# A nanobody against a helical face of a DUF4760 protein

An arginine projects from one of the helices at this site, a long, charged side chain among methionines, a valine, a leucine and a phenylalanine. The target is a DUF4760 domain-containing protein from Gammaproteobacteria, and the binder is a nanobody.

Target sequence: MEDALIGLAGLLIGILLNEYYRRSSRIEKYSSQVFEKRLEVYEGLMSEVKQAADIISDLVENPNIDVDKKKEIAFHAGLAVATYTDRHQFYLNEEISVHCTMVFIRTPDIFEETTNEQELKLFRMSTKETYEMIRSEAGIVELDSLFRSITKSSPGGELIEYYRKAKKAHARKA

Starting nanobody: QVQLVESGGGLVQPGRSLRLSCAASGYTFSTNVVAWYRQAPGKQRELVASISSFGSTDYADSVKGRFTISRDNGKNTVYLQMNSLKPEDTAVYYCNVYTPNYWGQGTQVTVSS

Backbone model:
């Protein structure tokens, strides 16, 4: 009777440990997929900001577009960034999303009768800063993903040790 | 709400130095390009210096080598060190945060014998 009860307890513990690790692996996989998606979205944000900045640069270099039309196009370049951040807001840091949109709010002021070189300088500095912000945030997302993978892969250590001790005790009695 | 307060202006003789400070209160100074502008009587406001949150700087040609912009993120403050001051530097100096577009009230700098 005691040997049968010990054997049954060992089987139940093994079943519970197996189910625990299966669930932990699924949770860890879903968490990794979310962080991978976040990295992809940040790479897309970089591309969207660069494309909008390229439009502004093209407007500066184009003498064949009148000032009012340049201002309109510049405004819409900023809207493209805003649309991207709104579409992907679940994955993006809110402060970064707002910053990326706000960088383009002053861009119509670049386009006066002649190019406002002072506004253009500040825009270009702010754009470079924005690239660095996005790159830094993407790096933080990578570190958080790595940290969560490490911490989640450790939770079962004590349960594994308990199972091994129980299994050894059963084998000695046999 | 961001509030910007400039200080450090005054009357000085040519060749002397002043250090202007721009202290921000409110949130989100750490991610912004900050600029110093100046406006002399009867003239348009002009960009003097700018600094990014990562420390990149730019200067107007008229002040290169004489003025230095710096930032102390711990104090949420940006400085303009103005050396070898000339009468042409006489102006009201304004601090500006690029995004969103906030301005301080200005500090007077007068360089005169």
């Amino acid at each position: 009777m005691e040997d049968a009860l010990i054997g049954l307890a060992g089987l139940l513990i093994g079943i519970l440990l197996n189910e625990y690790y299966r669930r932990s692996s699924r949770i860890e996989k879903y968490s990794s997929q979310v962080f991978e998606k976040r990295l992809e979205v940040y790479e897309g944000l970089m591309s969207e900001v660069k494309q909008a900045a390229d439009i502004i640069s093209d407007l500066v270099e184009n003498p064949n577009i009148d000032v009012d039309k340049k201002k309109e196009i510049a405004f819409h370049a900023g809207l493209a960034v805003a649309t991207y951040t709104d579409r992907h807001q679940f994955y993006l840091n809110e402060e970064i999303s707002v910053h990326c949109t706000m960088v383009f709010i002053r861009t119509p002021d670049i386009f006066e009768e002649t190019t406002n070189e002072q506004e253009l300088k500040l825009f270009r500095m702010s754009t470079k800063e924005t690239y660095e912000m996005i790159r830094s945030e993407a790096g933080i997302v990578e570190l958080d993903s790595l940290f969560r993978s490490i911490t989640k892969s450790s939770p079962g250590g004590e349960l594994i040790e308990y199972y091994r001790k129980a299994k050894k005790a059963h084998a000695r009695k046999a | 709400q961001v509030q910007l307060v400039e200080s450090g202006g005054g009357l000085v003789q040519p060749g002397r130095s002043l250090r202007l400070s721009c202290a921000a209160s409110g949130y989100t100074f750490s991610t912004n390009v900050v600029a110093w502008y100046r406006q002399a009587p009867g003239k348009q406001r002009e960009l003097v210096a700018s600094i990014s949150s990562f420390g990149s700087t730019d200067y107007a040609d008229s002040v290169k080598g004489r003025f230095t912009i710096s930032r102390d993120n711990g104090k949420n403050t940006v400085y303009l060190q103005m050396n070898s001051l000339k009468p042409e530097d006489t102006a009201v100096y304004y601090c500006n945060v690029y995004t969103p577009n906030y301005w301080g009230q200005g500090t007077q700098v007068t360089v005169s014998s």

Residues are numbered sequentially along each chain, not by an antibody scheme. All structures here are modelled, and every verdict on binding is a prediction drawn from them, not a measurement. Each candidate is built on the best design so far and compared with it.

## CDR3 and the patch around target Arg106

Problem: How does Tyr59Gln/Tyr98Asn, changing the binder's CDR2 and CDR3, compare with the start?

Solution: It comes out far behind in the prediction. Tyr98 lies against target Val103, Arg106, Leu122, Phe123 and Ser126, and its backbone hydrogen-bonds to Arg106, while Tyr59 only grazes target Lys121. The variant has no reliable pose. Losing the ring is the likelier cause, though the changes are not separated.

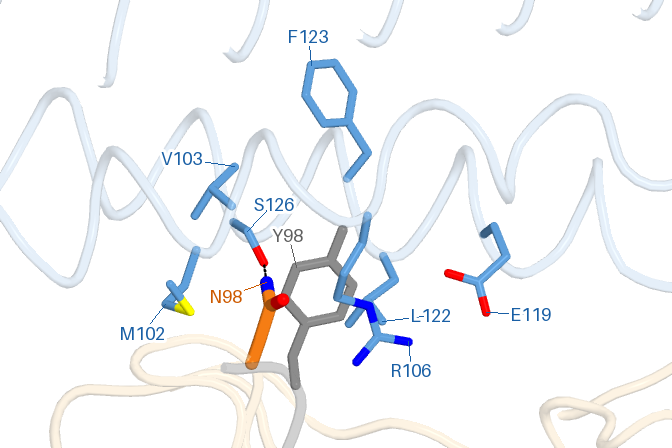
Tyr98Asn near target Val103, Arg106 and Phe123, with the old side chain gray, the new one orange and target residues blue. Only one of the repeated predictions is pictured each time, with dashes for its possible hydrogen bonds; a bond that most other predictions lack is treated as absent in the text.

Problem: What does Ser53Asn/Tyr98Asp do, again in CDR2 and CDR3?

Solution: It ranks far lower, with no convincing placement on the target. Ser53 hydrogen-bonds to target Glu129 through both backbone and side chain, so both changes disturb existing contacts. Aspartate might pair with target Arg106, but offers little to the hydrophobic residues around it.

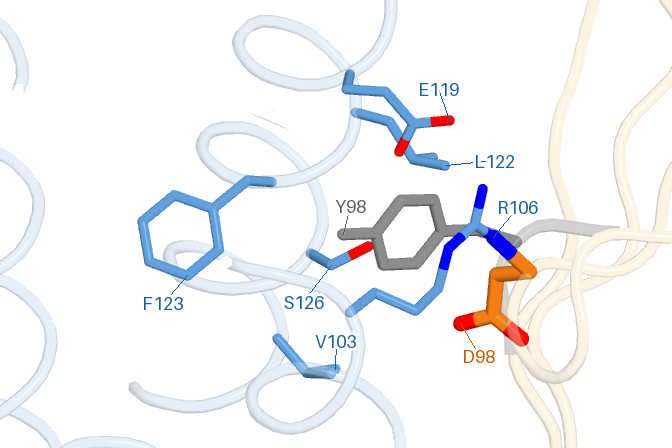
Tyr98Asp beside target Arg106, Leu122 and Phe123.

Problem: How does Tyr98Leu fare alone?

Solution: The prediction puts it far behind, and no dependable pose emerges. This one change is enough to cause the drop. Leucine is hydrophobic but shorter than tyrosine and not flat, which suggests that the patch needs reach and shape too.

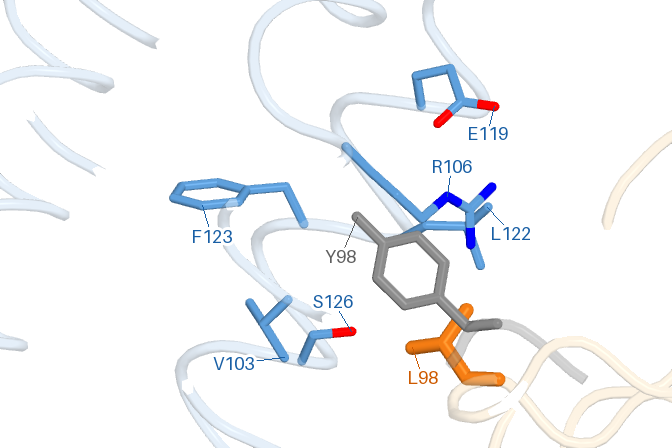
Tyr98Leu among target Val103, Leu122 and Phe123.

Problem: Where does Asn32Asp/Tyr98Glu, in CDR1 and CDR3, rank?

Solution: Far lower, again without a trustworthy pose. Asn32 only brushes target Glu129, which aspartate could repel. Glutamate at 98 would bring charge into a largely nonpolar patch, and either change may contribute.

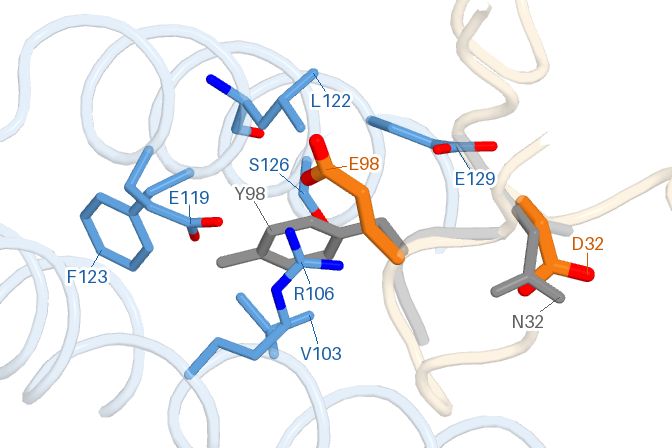
Asn32Asp/Tyr98Glu laid onto the earlier pose, near target Arg106, Phe123 and Glu129.

Problem: What follows from Pro100Gly in CDR3?

Solution: It comes out ahead in the prediction and becomes the best design so far. Proline rests on target Met102, whereas glycine forms a backbone-to-backbone hydrogen bond with it. Glycine's flexibility and free amide NH plausibly let the loop settle closer. Binder Thr99 also gains contact with target Val103, although Ala35 and Tyr37 leave target Leu122, and Leu47 loses its backbone bond to target Gln118.

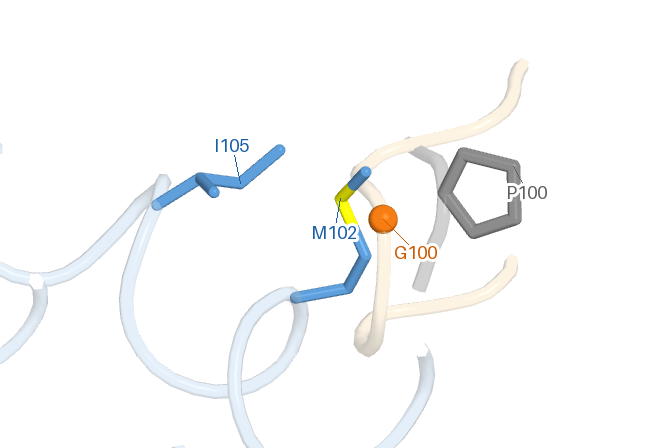
Pro100Gly beside target Met102 and Ile105.

Problem: With Gly100 in place, how does Thr31Asn/Tyr98Val compare?

Solution: It ranks far lower. Asn31 in CDR1 touches target Met133, as threonine does. Val98 keeps target Arg106 and Leu122 but no longer reaches Phe123 or Ser126. That smaller footprint probably explains the loss, despite a new hydrogen bond from binder Tyr37 to target Glu119.

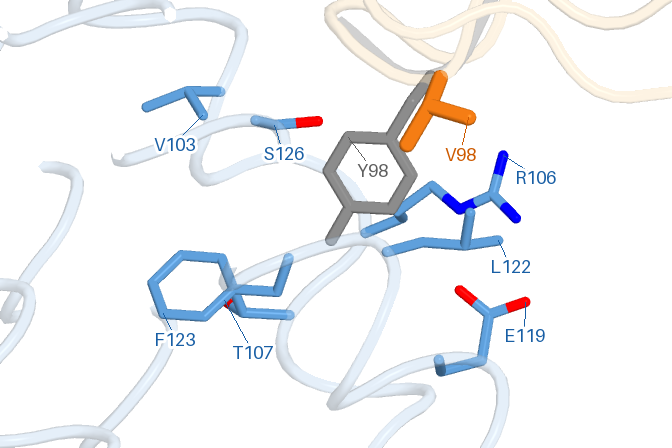
Tyr98Val with target Arg106, Leu122, Phe123 and Ser126.

Problem: What is the effect of Gly100Gln?

Solution: This candidate falls behind in the prediction. The backbone bond to target Met102 disappears, and glutamine finds no lasting partner. Binder Tyr98 regains a backbone bond to target Arg106, but Asn101 loses its bond to that arginine, and Thr99 leaves target His99. The loop seems to sit better without a side chain here.

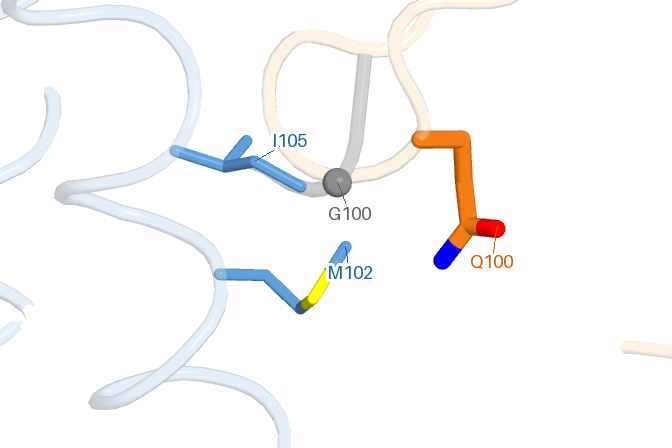
Gly100Gln near target Met102 and Ile105.

## CDR1, CDR2 and the surface around target Glu129

Problem: How does Ser53Val/Ser56Tyr, both in CDR2, fare?

Solution: It ranks lower. Val53 keeps the backbone bond to target Glu129 and lies against Glu129 and Met133, but lacks serine's hydrogen-bonding hydroxyl. Position 56 stays peripheral, skimming target Glu129 instead of Met125. Binder Ser52 and Phe54 gain bonds to Glu129, while Val33 loses one.

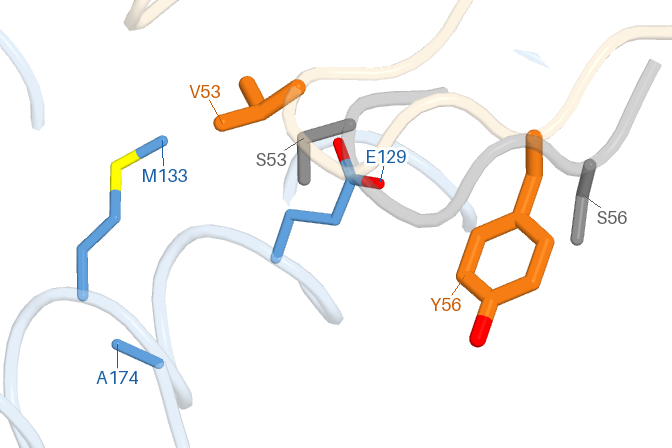
Ser53Val/Ser56Tyr near target Glu129 and Met133.

Problem: What does Asn32Ser in CDR1 do?

Solution: It comes out about level in the prediction, so Asn32 stays. Both side chains merely graze target His99 and Glu129. Binder Thr99 loses contact with target Val103 at no evident cost.

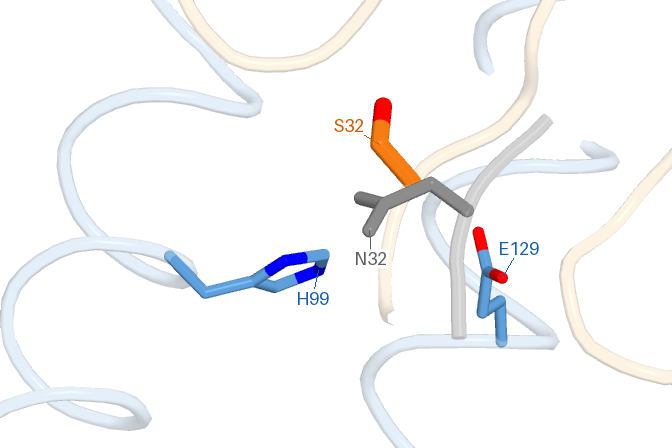
Asn32Ser beside target His99 and Glu129.

Problem: How does Ser53Asp/Gly100His compare?

Solution: It lands far behind in the prediction. Asp53 keeps the backbone bond but sets a negative charge beside target Glu129. His100 hardly meets target Met102 and lacks glycine's bond to it. Both probably hurt, and gains elsewhere, including backbone bonds to target His99 and Gln118, do not compensate.

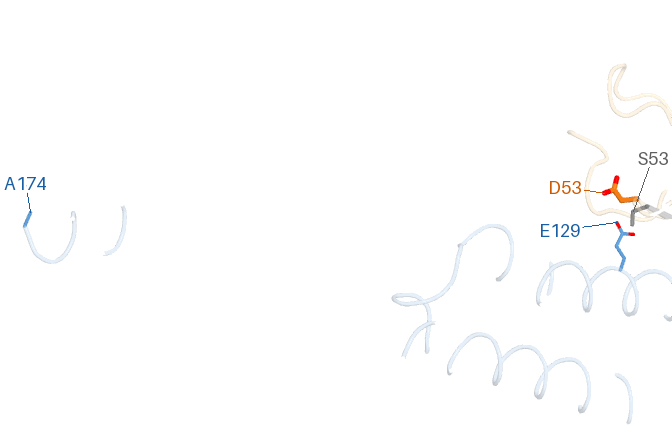
Ser53Asp with target Glu129 and Ala174.

## Across the CDR loops

Problem: Where does Tyr98Ile in CDR3 rank?

Solution: Far lower. The ring's contacts with target Arg106, Leu122, Phe123 and Ser126 give way to no reliable pose at all. As with leucine, a branched aliphatic side chain appears unable to replace the broad aromatic face.

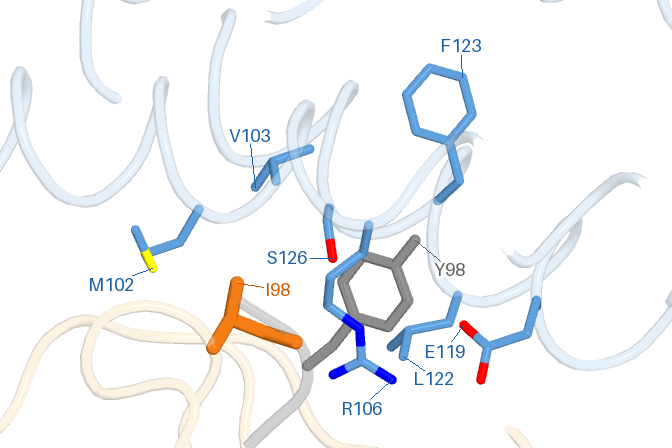
Tyr98Ile among target Arg106, Leu122 and Phe123.

Problem: What does Ser53Val do alone?

Solution: It comes out behind in the prediction, so the earlier pair's drop does not require Tyr56. Valine again trades the side-chain hydrogen bond to target Glu129 for simple packing. Binder Ser52 gains a bond to that glutamate and Val33 loses one. A small, neutral donor seems to suit position 53.

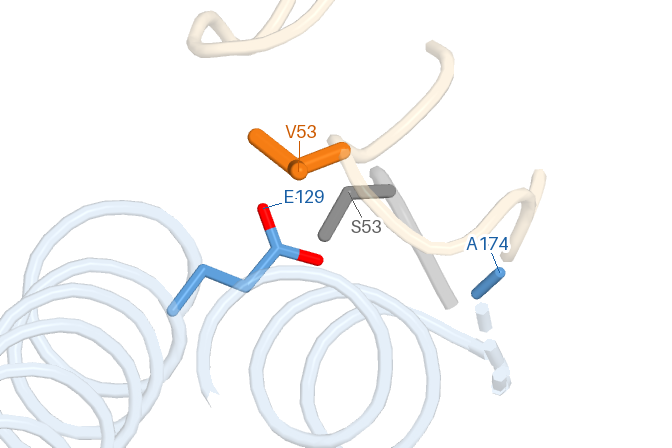
Ser53Val with target Glu129 and Ala174.

Problem: How does Phe54Arg/Thr99Val, in CDR2 and CDR3, fare?

Solution: It ranks higher, and both changes are carried forward. Phe54 rests on target Glu129 and Glu132, while Arg54 lies along Glu132 and forms a salt bridge with it. Val99 keeps threonine's contacts with target His99, Met102 and Val103, with a methyl replacing the hydroxyl. Better charge pairing, a more hydrophobic contact or both could outweigh binder Val33's lost backbone bond to target Glu129.

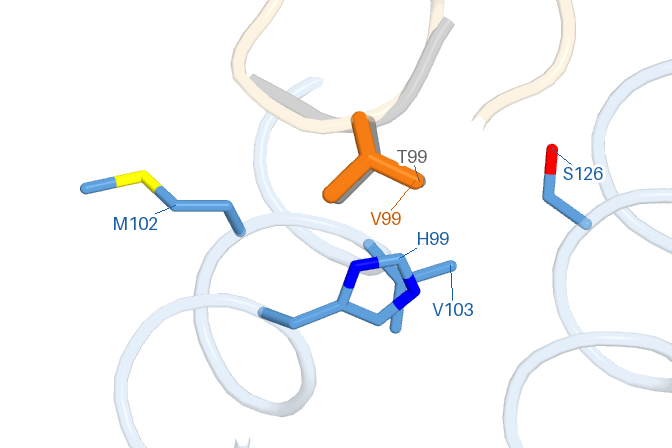
Thr99Val against target His99, Met102 and Val103.

Problem: What follows from Asn32Lys/Ser50Tyr, in CDR1 and CDR2?

Solution: The prediction places it far behind, in a different pose. Asn32 and Ser50 make only glancing contacts, with target Glu129 and with Leu122 and Met125 respectively. Now Lys32 forms a salt bridge with target Asp86, and Tyr50 meets target Met102. The larger side chains may not fit the original arrangement.

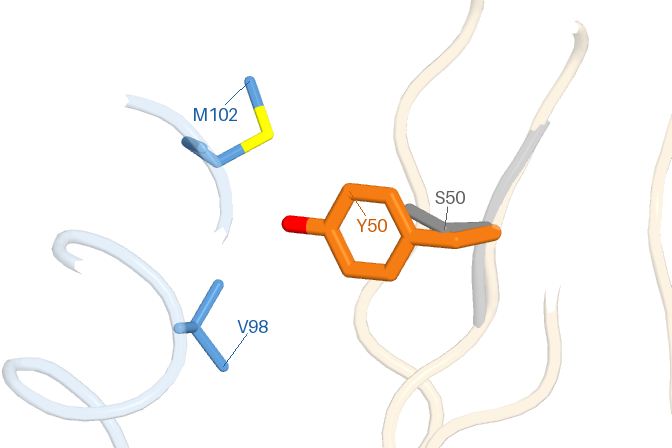
Ser50Tyr near target Val98 and Met102, with the old binder laid onto the new pose.

Problem: How does Thr31His/Tyr98Trp, in CDR1 and CDR3, compare?

Solution: It comes out ahead in the prediction, and both changes are kept. Trp98 retains tyrosine's packing partners, adds target Glu119 and hydrogen-bonds to the backbone of target Val103, presumably through its indole NH. His31 lies on target Met133, whereas Thr31 only skirts Glu95, His99 and Glu129. Binder Tyr37 and Ser52 gain packing on target Leu122 and Glu129 respectively, while Asn101 leaves target Ile105. The larger ring is an appealing explanation, but His31 may share the credit.

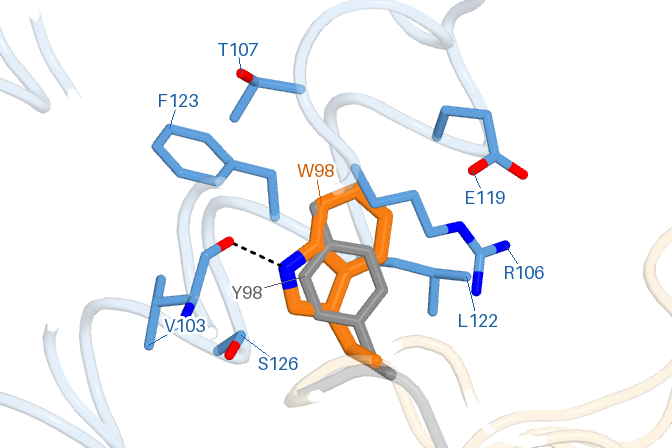
Tyr98Trp among target Val103, Arg106, Glu119 and Phe123.

## The whole interface

The best design overall carries Thr31His/Phe54Arg/Tyr98Trp/Thr99Val/Pro100Gly. It ranks far higher than the start, with a confidently modelled interface.

Final nanobody: QVQLVESGGGLVQPGRSLRLSCAASGYTFSHNVVAWYRQAPGKQRELVASISSRGSTDYADSVKGRFTISRDNGKNTVYLQMNSLKPEDTAVYYCNVWVGNYWGQGTQVTVSS

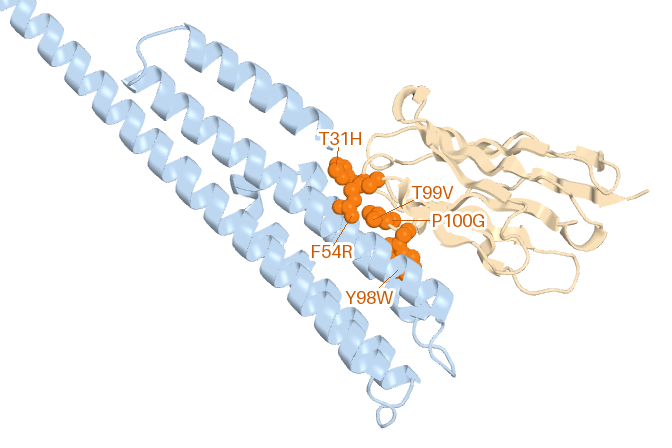
The final complex, with the target pale blue, the binder pale orange and side chains that differ from the start as orange spheres.

The predictions favor a large aromatic at binder position 98, spanning target Val103, Arg106, Leu122, Phe123 and Ser126. They favor glycine at 100, bonded to the backbone of target Met102, and serine at 53, bonded to target Glu129.

His31 on target Met133, Arg54 on Glu132 and Val99 on His99 and Met102 are supported only as members of pairs, and Arg54's salt bridge is absent from the final model. Around them, binder Tyr37, Asn96 and Asn101 hydrogen-bond to target Arg106, Asp58 pairs with target Lys121, and Val33 and Leu47 add packing. These supporting positions remain untested.

The predictions argue against smaller aliphatic or polar residues at 98, larger residues at 100, losing the hydroxyl at 53 or putting an acid there, and enlarging positions 32 and 50 together.